# Substitutions in a minibinder against a TerB family protein

The target was a TerB family tellurite resistance protein from Bacteroidota.

Target sequence: MDLSHFFDHHKKKINKTYFIHLICVAKADGHLDEKEVEVLHRIGRRFGFTDAEIDVMFNAQKTEPYIPAYELRERFDEVYDVILMILADDIVEESELKVAKKFAVASGFTDSEIEILIPLLIDGVQQDQDDDILFKNFIKRKKTL

Starting binder sequence: GRPLTVEEDIDAARAGLLAQLERRMARAVAFVRRRGPPTPADEEALESERPFLESLTQLQFRWRVRRIRARHRRAAQ

The two are predicted to dock like this:
């Protein structure tokens, strides 16, 4: 399978649904500063959307509360996916950490779990670590809470 | 023993990421099956999961290739 040829019209529709979800999560606490908006625009552009399309999606989102995945591994996977999208340009700024934290809270993680999870994911993704290894490490560290 | 070429490193990364994608798909299928027979909504969700994971895997692969090439450039200096 050649990974460079995965994009098509179907994938853009799926990416739109996921990106709208990310917007809803980011807006859920009623506060989204200009730097966080910039983070979401960078992510949206990586999914292939123009800034105009992203603005339309931003303005349309009002009503669907996020419901976290039922299983812990799936909630971990959701945050892992956001970290992948943030780290695409290898820069981790405070605004990117704020967006990642909001998504982790929405995924059902406590503040103490997030203090472990986000640094572990950032370091692990930057070191090209396997997601199963990262999950096992998260579980191991979580036991010390 | 010998260091991998840049192309061998890239091929290994590709294989690893495809394996990771298949493991995530297997978990999604197992999760759906645990709740009894799949509903039409379950089937639609599974149908959407693979293209989404493929998009993330493609992004991840692009960044791994960049890091692999950077490491090989440093080693050649």
């Amino acid at each position: 399978m050649d990974l460079s040829h995965f994009f098509d019209h179907h994938k853009k529709k799926i990416n739109k649904t996921y990106f709208i979800h990310l917007i809803c999560v980011a807006k859920a606490d009623g506060h989204l500063d200009e730097k966080e908006v910039e983070v979401l625009h960078r992510i949206g552009r990586r999914f292939g959307f123009t800034d105009a399309e992203i603005d339309v999606m931003f303005n349309a989102q009002k009503t669907e509360p996020y419901i976290p995945a039922y299983e812990l591994r799936e909630r971990f996977d959701e945050v892992y996916d956001v970290i992948l999208m943030i780290l695409a340009d290898d820069i981790v700024e405070e605004s990117e950490l704020k967006v990642a934290k909001k998504f982790a809270v929405a995924s059902g993680f406590t503040d103490s779990e997030i203090e472990i999870l986000i640094p572990l994911l950032i370091d692990g993704v930057q070191q090209d670590q396997d997601d199963d290894i990262l999950f096992k490490n998260f579980i191991k560290r979580k036991k010390t809470l | 023993g010998r260091p991998l070429t840049v192309e061998e490193d890239i091929d290994a990364a590709r294989a690893g990421l495809l394996a990771q994608l298949e493991r995530r798909m297997a978990r999604a299928v197992a999760f759906v099956r645990r709740r009894g027979p799949p509903t039409p909504a379950d089937e639609e969700a599974l149908e959407s999961e693979r293209p989404f994971l493929e998009s993330l895997t493609q992004l991840q692969f692009r960044w791994r290739v960049r890091r692999i090439r950077a490491r090989h450039r440093r080693a050649a200096q």

All structures and outcomes described here are model predictions, not experimental results.

## Round 1: W63Q

Next to the starting design, the W63Q variant was predicted to bind far better and was carried forward. In binder helix 2, Trp63 had packed against target Ala88 and Asp89, whereas Gln63 hydrogen-bonded to the backbone of target Leu84 and Leu87. A slim amide probably suited these polar backbone groups better than a bulky ring, although binder Arg64 lost a backbone hydrogen bond to target Asp128.

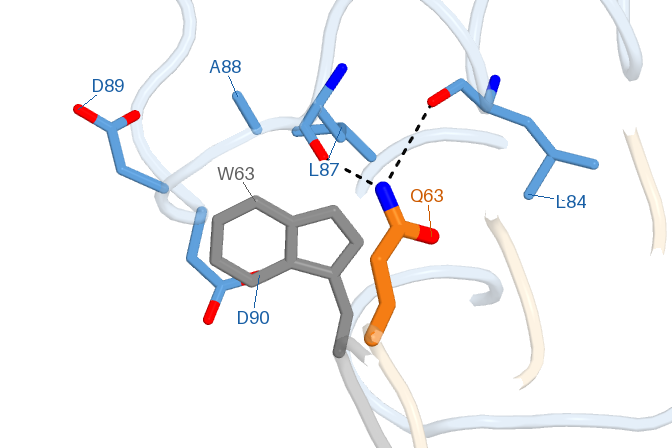
W63Q near target Leu84, Leu87, Ala88 and Asp89, with the old side chain gray, the new one orange and target residues blue. Only one of the repeated predictions is pictured each time, with dashes for its possible hydrogen bonds; the text follows the consensus of the predictions, so the two can differ.

## Round 2: R34H+E49V+S55N

The R34H+E49V+S55N form was predicted to grip the target far less tightly and was discarded. Binder Arg34 had formed a salt bridge with target Glu71, and binder Ser55 a hydrogen bond with target Asn15; binder Glu49 had no stable contact. Mostly uncharged histidine would replace that bridge poorly, but the variant could not be placed reliably and no substitution was isolated.

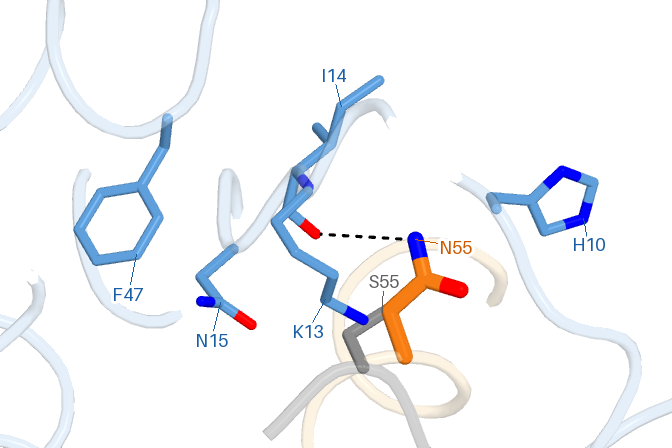
S55N near target Ile14, Asn15 and Phe47.

## Round 3: R67K

Relative to the best design so far, R67K made the predicted interaction much weaker and was dropped. In binder helix 2, Arg67 had paired with target Asp90 and Asp128 and hydrogen-bonded to the target's Val125 backbone. Lysine retained the charge, and without a dependable model of the complex, the size of the loss remained unexplained.

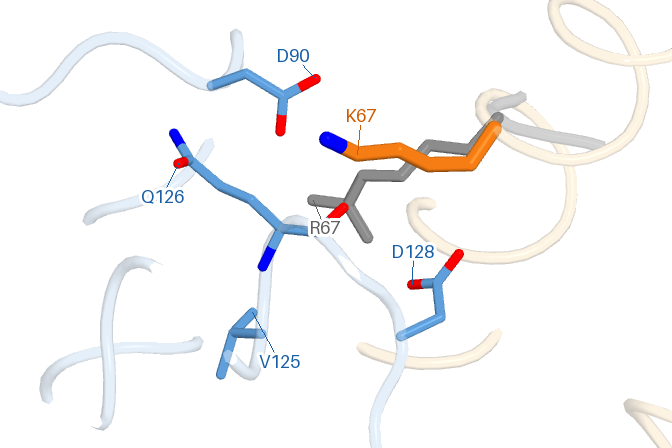
R67K laid onto the earlier design's pose, near target Asp90, Val125, Gln126 and Asp128.

## Round 4: R27Y+Q60W

The R27Y+Q60W variant was predicted to bind far worse and was rejected. Binder Arg27 had formed salt bridges with target Asp77 and Asp131, and binder Gln60 a hydrogen bond with target Tyr80. No reliable arrangement emerged; lost charge, added bulk or both may have been responsible.

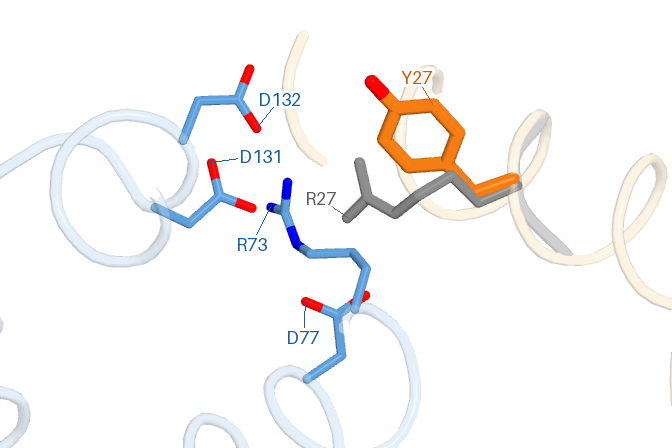
R27Y superimposed on the earlier design's pose, near target Arg73, Asp77, Asp131 and Asp132.

## Round 5: F31L+R66Y

The F31L+R66Y form gripped about as tightly in the prediction and was not adopted. In binder helix 1, Leu31 preserved phenylalanine's packing against target Glu71 and Glu74, but not Tyr70. Binder Tyr66 lost arginine's hydrogen bond to the target's Ala88 backbone. Neither lost contact appeared essential.

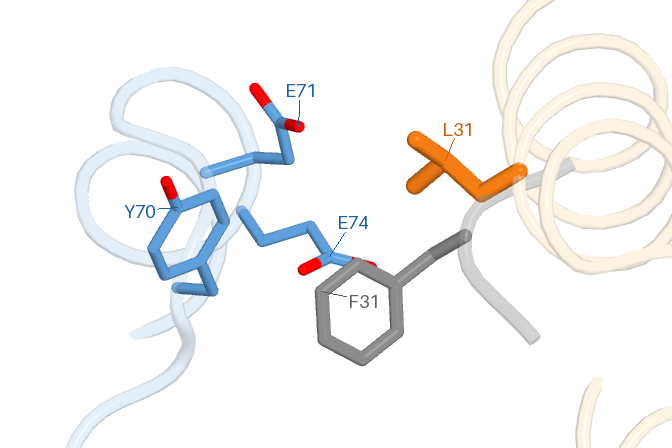
F31L near target Tyr70, Glu71 and Glu74.

## Round 6: P51I+Q58E

P51I+Q58E made the predicted interaction stronger, giving a new best design so far. In binder helix 2, Pro51 had packed on target Ile14, and Ile51 reached Lys11 as well. Binder Gln58 had only grazed target Phe7 and His10, whereas Glu58 formed a salt bridge with target Lys11. Binder Ser48 and Phe52 also gained packing on target Ile14 and Phe47, respectively. Broader nonpolar contact and the charge pair could each have helped.

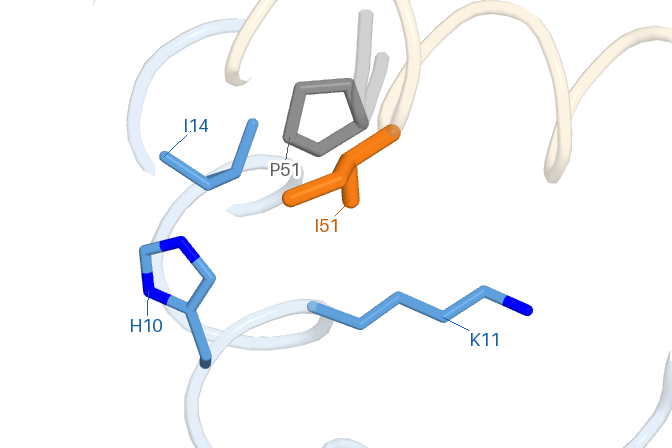
P51I near target His10, Lys11 and Ile14.

## Round 7: F61M

Next to the best design so far, the F61M variant was predicted to bind about equally well and was not kept. Neither side chain at this position in binder helix 2 engaged the target consistently, which probably explained the tolerance.

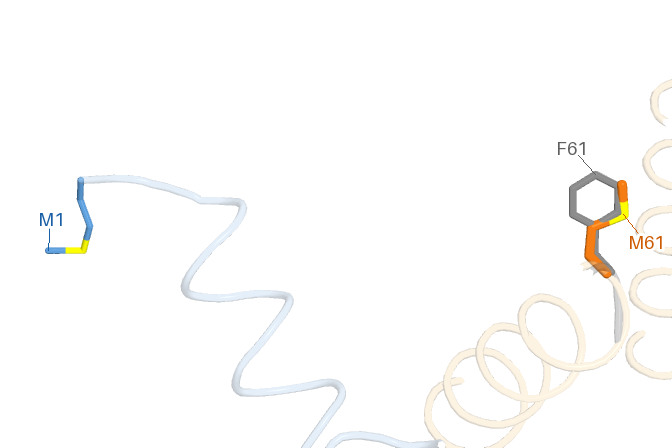
F61M near target Met1.

## Round 8: Q20W+R71E

The Q20W+R71E form was predicted to grip far less tightly and was discarded. In binder helix 1, Gln20 had hydrogen-bonded to target Tyr80. Trp20 instead packed on target Tyr80 and Leu84 and hydrogen-bonded to Asp131, while binder Gln60 also lost its bond to Tyr80. Binder Glu71 gave up arginine's marginal contact with target Asp128. The ring may have disrupted the hydrogen bonding around Tyr80, or the added negative charge may have suited this acidic region poorly.

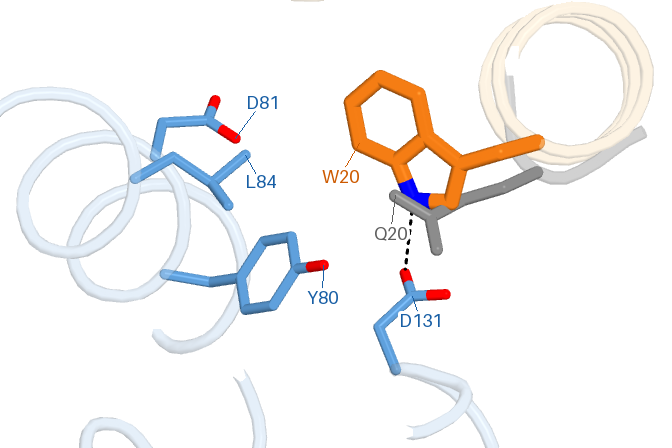
Q20W near target Tyr80, Asp81, Leu84 and Asp131.

## Round 9: L17Q+E44A

L17Q+E44A made the modelled interaction much weaker and was rejected. Neither binder position held a stable target contact before or after, yet the binder shifted, and its Ser48, Ile51 and Phe52 lost packing on target Ile14, Lys11 and Phe47, respectively. Direct contacts did not explain the shift; a disturbance of the binder's own helix packing was one possibility.

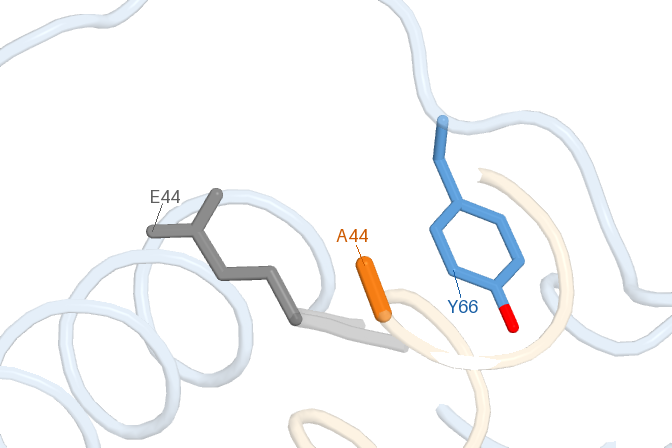
E44A near target Tyr66.

## Round 10: R24Y+A45Y+E58L

The R24Y+A45Y+E58L variant was predicted to bind far worse and was dropped. The substitutions removed the charges pairing binder Arg24 with target Asp77 and Asp81, and binder Glu58 with target Lys11. They also enlarged binder Ala45, which had rested against target Ile67. Lost salt bridges or crowding could have contributed, but the variant's placement was too uncertain to tell.

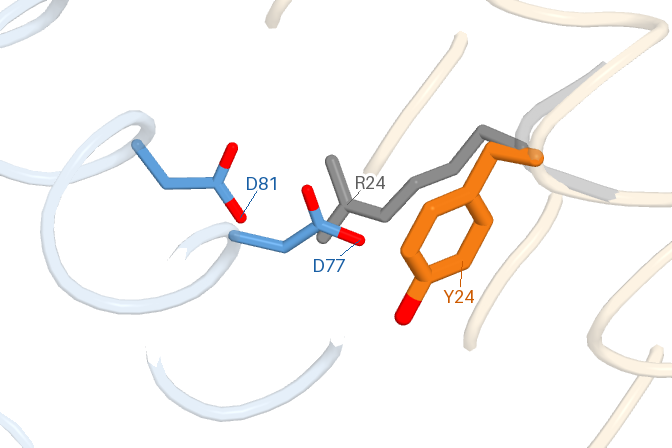
R24Y laid onto the earlier design's pose, near target Asp77 and Asp81.

## Round 11: E47R+E49K+R67K

The E47R+E49K+R67K form was predicted to grip about as tightly and was not adopted. Binder position 47 remained out of contact. Binder Glu49 had only brushed target Ile67, whereas Lys49 made a backbone hydrogen bond with target Tyr18. Binder Lys67 kept both salt bridges to target Asp90 and Asp128, though binder Arg24 lost its bridge to target Asp77. The cost of R67K in round 3 therefore seemed to depend on the surrounding sequence.

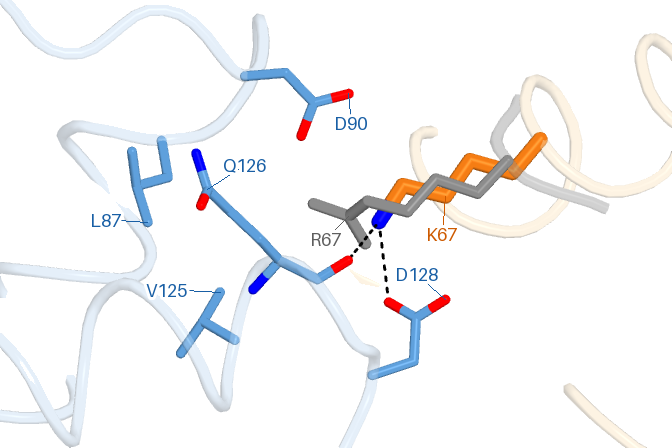
R67K near target Asp90, Gln126 and Asp128.

## Round 12: R33E+E43L+R62E

Relative to the best design so far, R33E+E43L+R62E made the predicted interaction neither stronger nor weaker and was set aside. None of these binder positions touched the target consistently before or after, which probably left room for changes in charge.

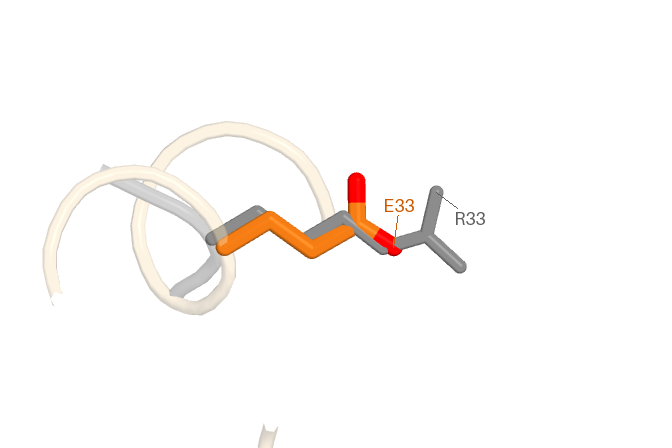
R33E, with no target residue close enough to draw.

## Round 13: R62E

The variant with R62E alone was predicted to bind about equally well and was not kept. Neither arginine nor glutamate had a lasting target partner at this site in binder helix 2.

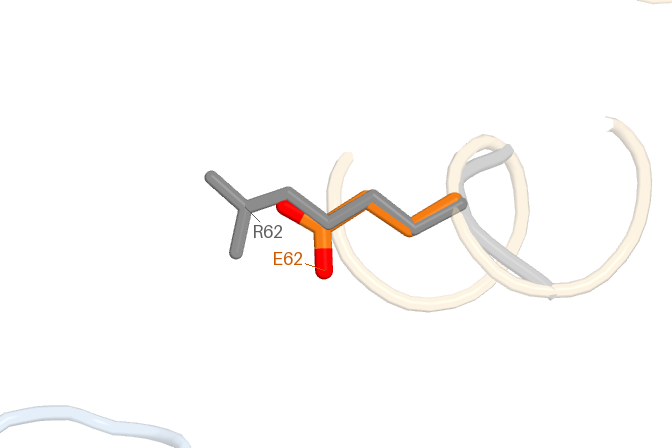
R62E, with no target residue within drawing range.

## Round 14: R33E

The R33E form was also expected to grip about as tightly and was not retained. This position in binder helix 1 stayed off the interface with either charge, so the neutral result of round 12 was unlikely to conceal large opposing effects.

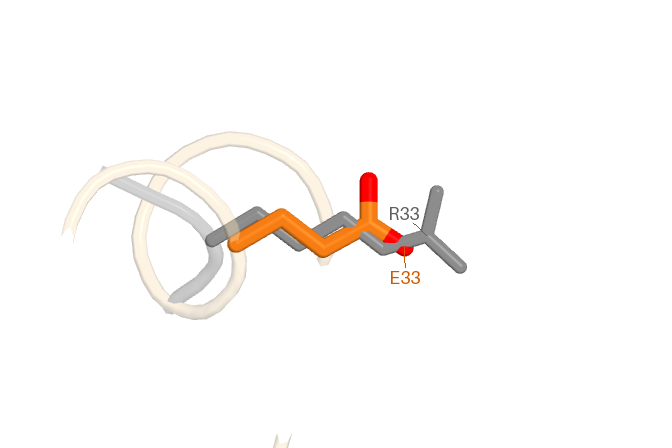
R33E, with no target residue near enough to show.

## Round 15: A28E+E49K+R67K

A28E+E49K+R67K made the predicted interaction stronger and became the best design so far. Binder Lys49 packed on target Tyr18, replacing glutamate's slight contact with Ile67. Binder Lys67 kept the bridge to target Asp128 and hydrogen-bonded to the Gln126 backbone, but no longer paired with Asp90. Binder Phe31 gained packing on target Glu71, Arg73 and Glu74, while binder Glu58 lost its bridge to target Lys11.

Binder Ala28 had made no stable contact, and Glu28 lay close to the like charge of target Asp77, normally an unfavorable arrangement. Round 11 had shown similar gains in contact without a predicted benefit, and differed by carrying E47R in place of A28E. The contacts did not clearly explain the improvement.

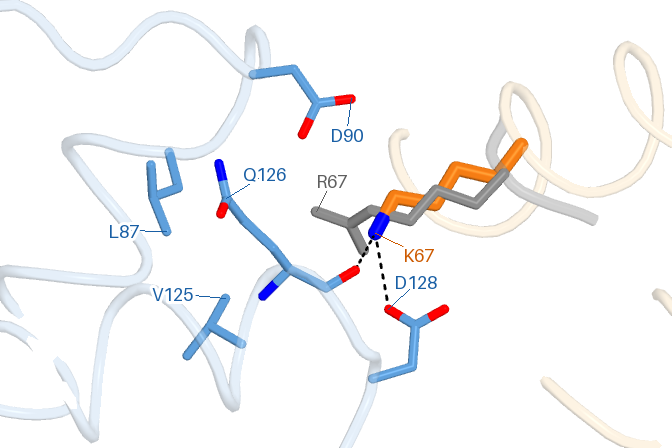
R67K near target Asp90, Val125, Gln126 and Asp128.

## Round 16: K49I+I51V+S55Y

The K49I+I51V+S55Y variant was predicted to bind far worse and was discarded. Binder Ile49 lost the contact with target Tyr18, and the shorter Val51 no longer packed on target Lys11 and Ile14. Binder Tyr55 exchanged serine's hydrogen bond to target Asn15 for one to the Arg46 backbone, packing against Arg46 and Phe47. The binder shifted, perhaps because the ring needed more room, although the lost packing could also have mattered.

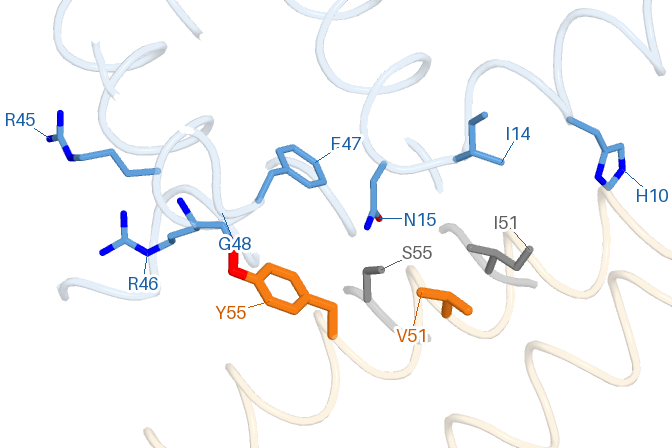
S55Y and I51V near target Ile14, Asn15, Arg46 and Phe47.

## Round 17: R27E+R34E+R35Y

The R27E+R34E+R35Y form was predicted to grip far less tightly and was rejected. In binder helix 1, Arg27 had paired with target Asp77, Asp131 and Asp132, Arg34 with target Glu71, and Arg35 with target Glu74. No trustworthy complex was obtained, plausibly because attraction to this acidic surface had given way to repulsion.

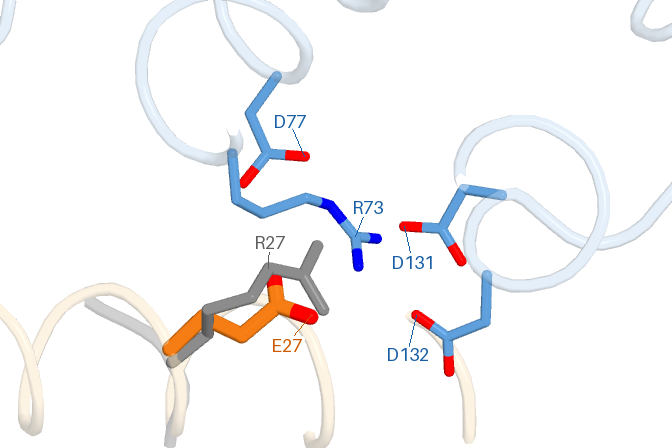
R27E superimposed on the earlier design's pose, near target Arg73, Asp77, Asp131 and Asp132.

## Round 18: R34I+L56K+L59N

R34I+L56K+L59N made the predicted interaction much weaker and was dropped. Binder Ile34 lost the salt bridge to target Glu71. Binder Lys56 gained one with target Asp81 and still touched Leu84, but gave up leucine's packing on Met85. Binder Asn59 lost leucine's contacts with target Arg46 and Phe47. The new charge pair apparently could not offset the combined losses.

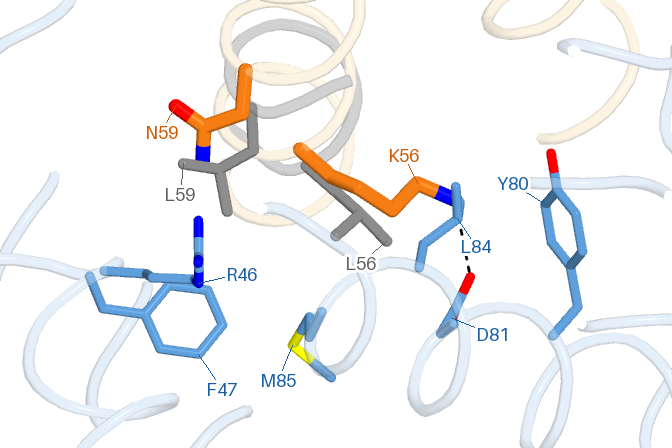
L56K and L59N near target Arg46, Phe47, Asp81, Leu84 and Met85.

## Final design

The best design overall came from round 15 and carried A28E+E49K+P51I+Q58E+W63Q+R67K. It had a confidently modelled interface and was predicted to bind far better than the starting design.

Final binder sequence: GRPLTVEEDIDAARAGLLAQLERRMAREVAFVRRRGPPTPADEEALESKRIFLESLTELQFRQRVRKIRARHRRAAQ

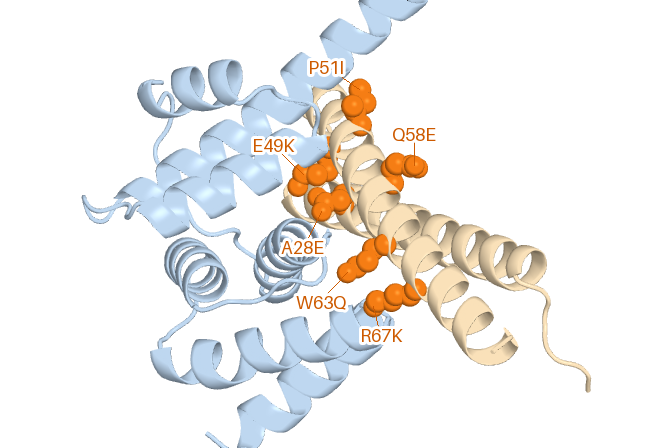
The final complex, with the target pale blue, the binder pale orange and side chains that differ from the start as orange spheres.

## What the predictions favored

On binder helix 1, the predictions favored positive side chains: Arg23, Arg24, Arg27, Arg34 and Arg35 faced target Glu71, Glu74, Asp77, Asp81 and Asp130 to Asp132. On binder helix 2, they favored nonpolar Ile51, Phe52, Leu56 and Leu59 against target Ile14, Tyr18, Phe47, Leu84 and Met85, with Lys49 also resting on Tyr18.

Modest polar side chains suited the hydrogen-bonding sites: binder Gln20 and Gln60 at target Tyr80, binder Ser55 at target Asn15, and binder Gln63 at the target's Leu87 backbone. W63Q was the only gain attributable to a single substitution. Binder Arg64 and Lys67 supplied positive charge near target Asp128, although lysine at 67 was tolerated only in later designs that also carried Lys49. Binder positions 33, 43, 61 and 62 accepted the changes tried.

The predictions argued against removing the helix 1 salt bridges, making Leu56 and Leu59 polar, placing large rings at positions 20, 55, 60 or 63, and assuming that residues without target contacts, such as Leu17 and Glu44, were free to change. Except at position 63, these cautions rested on combined substitutions and did not establish individual effects.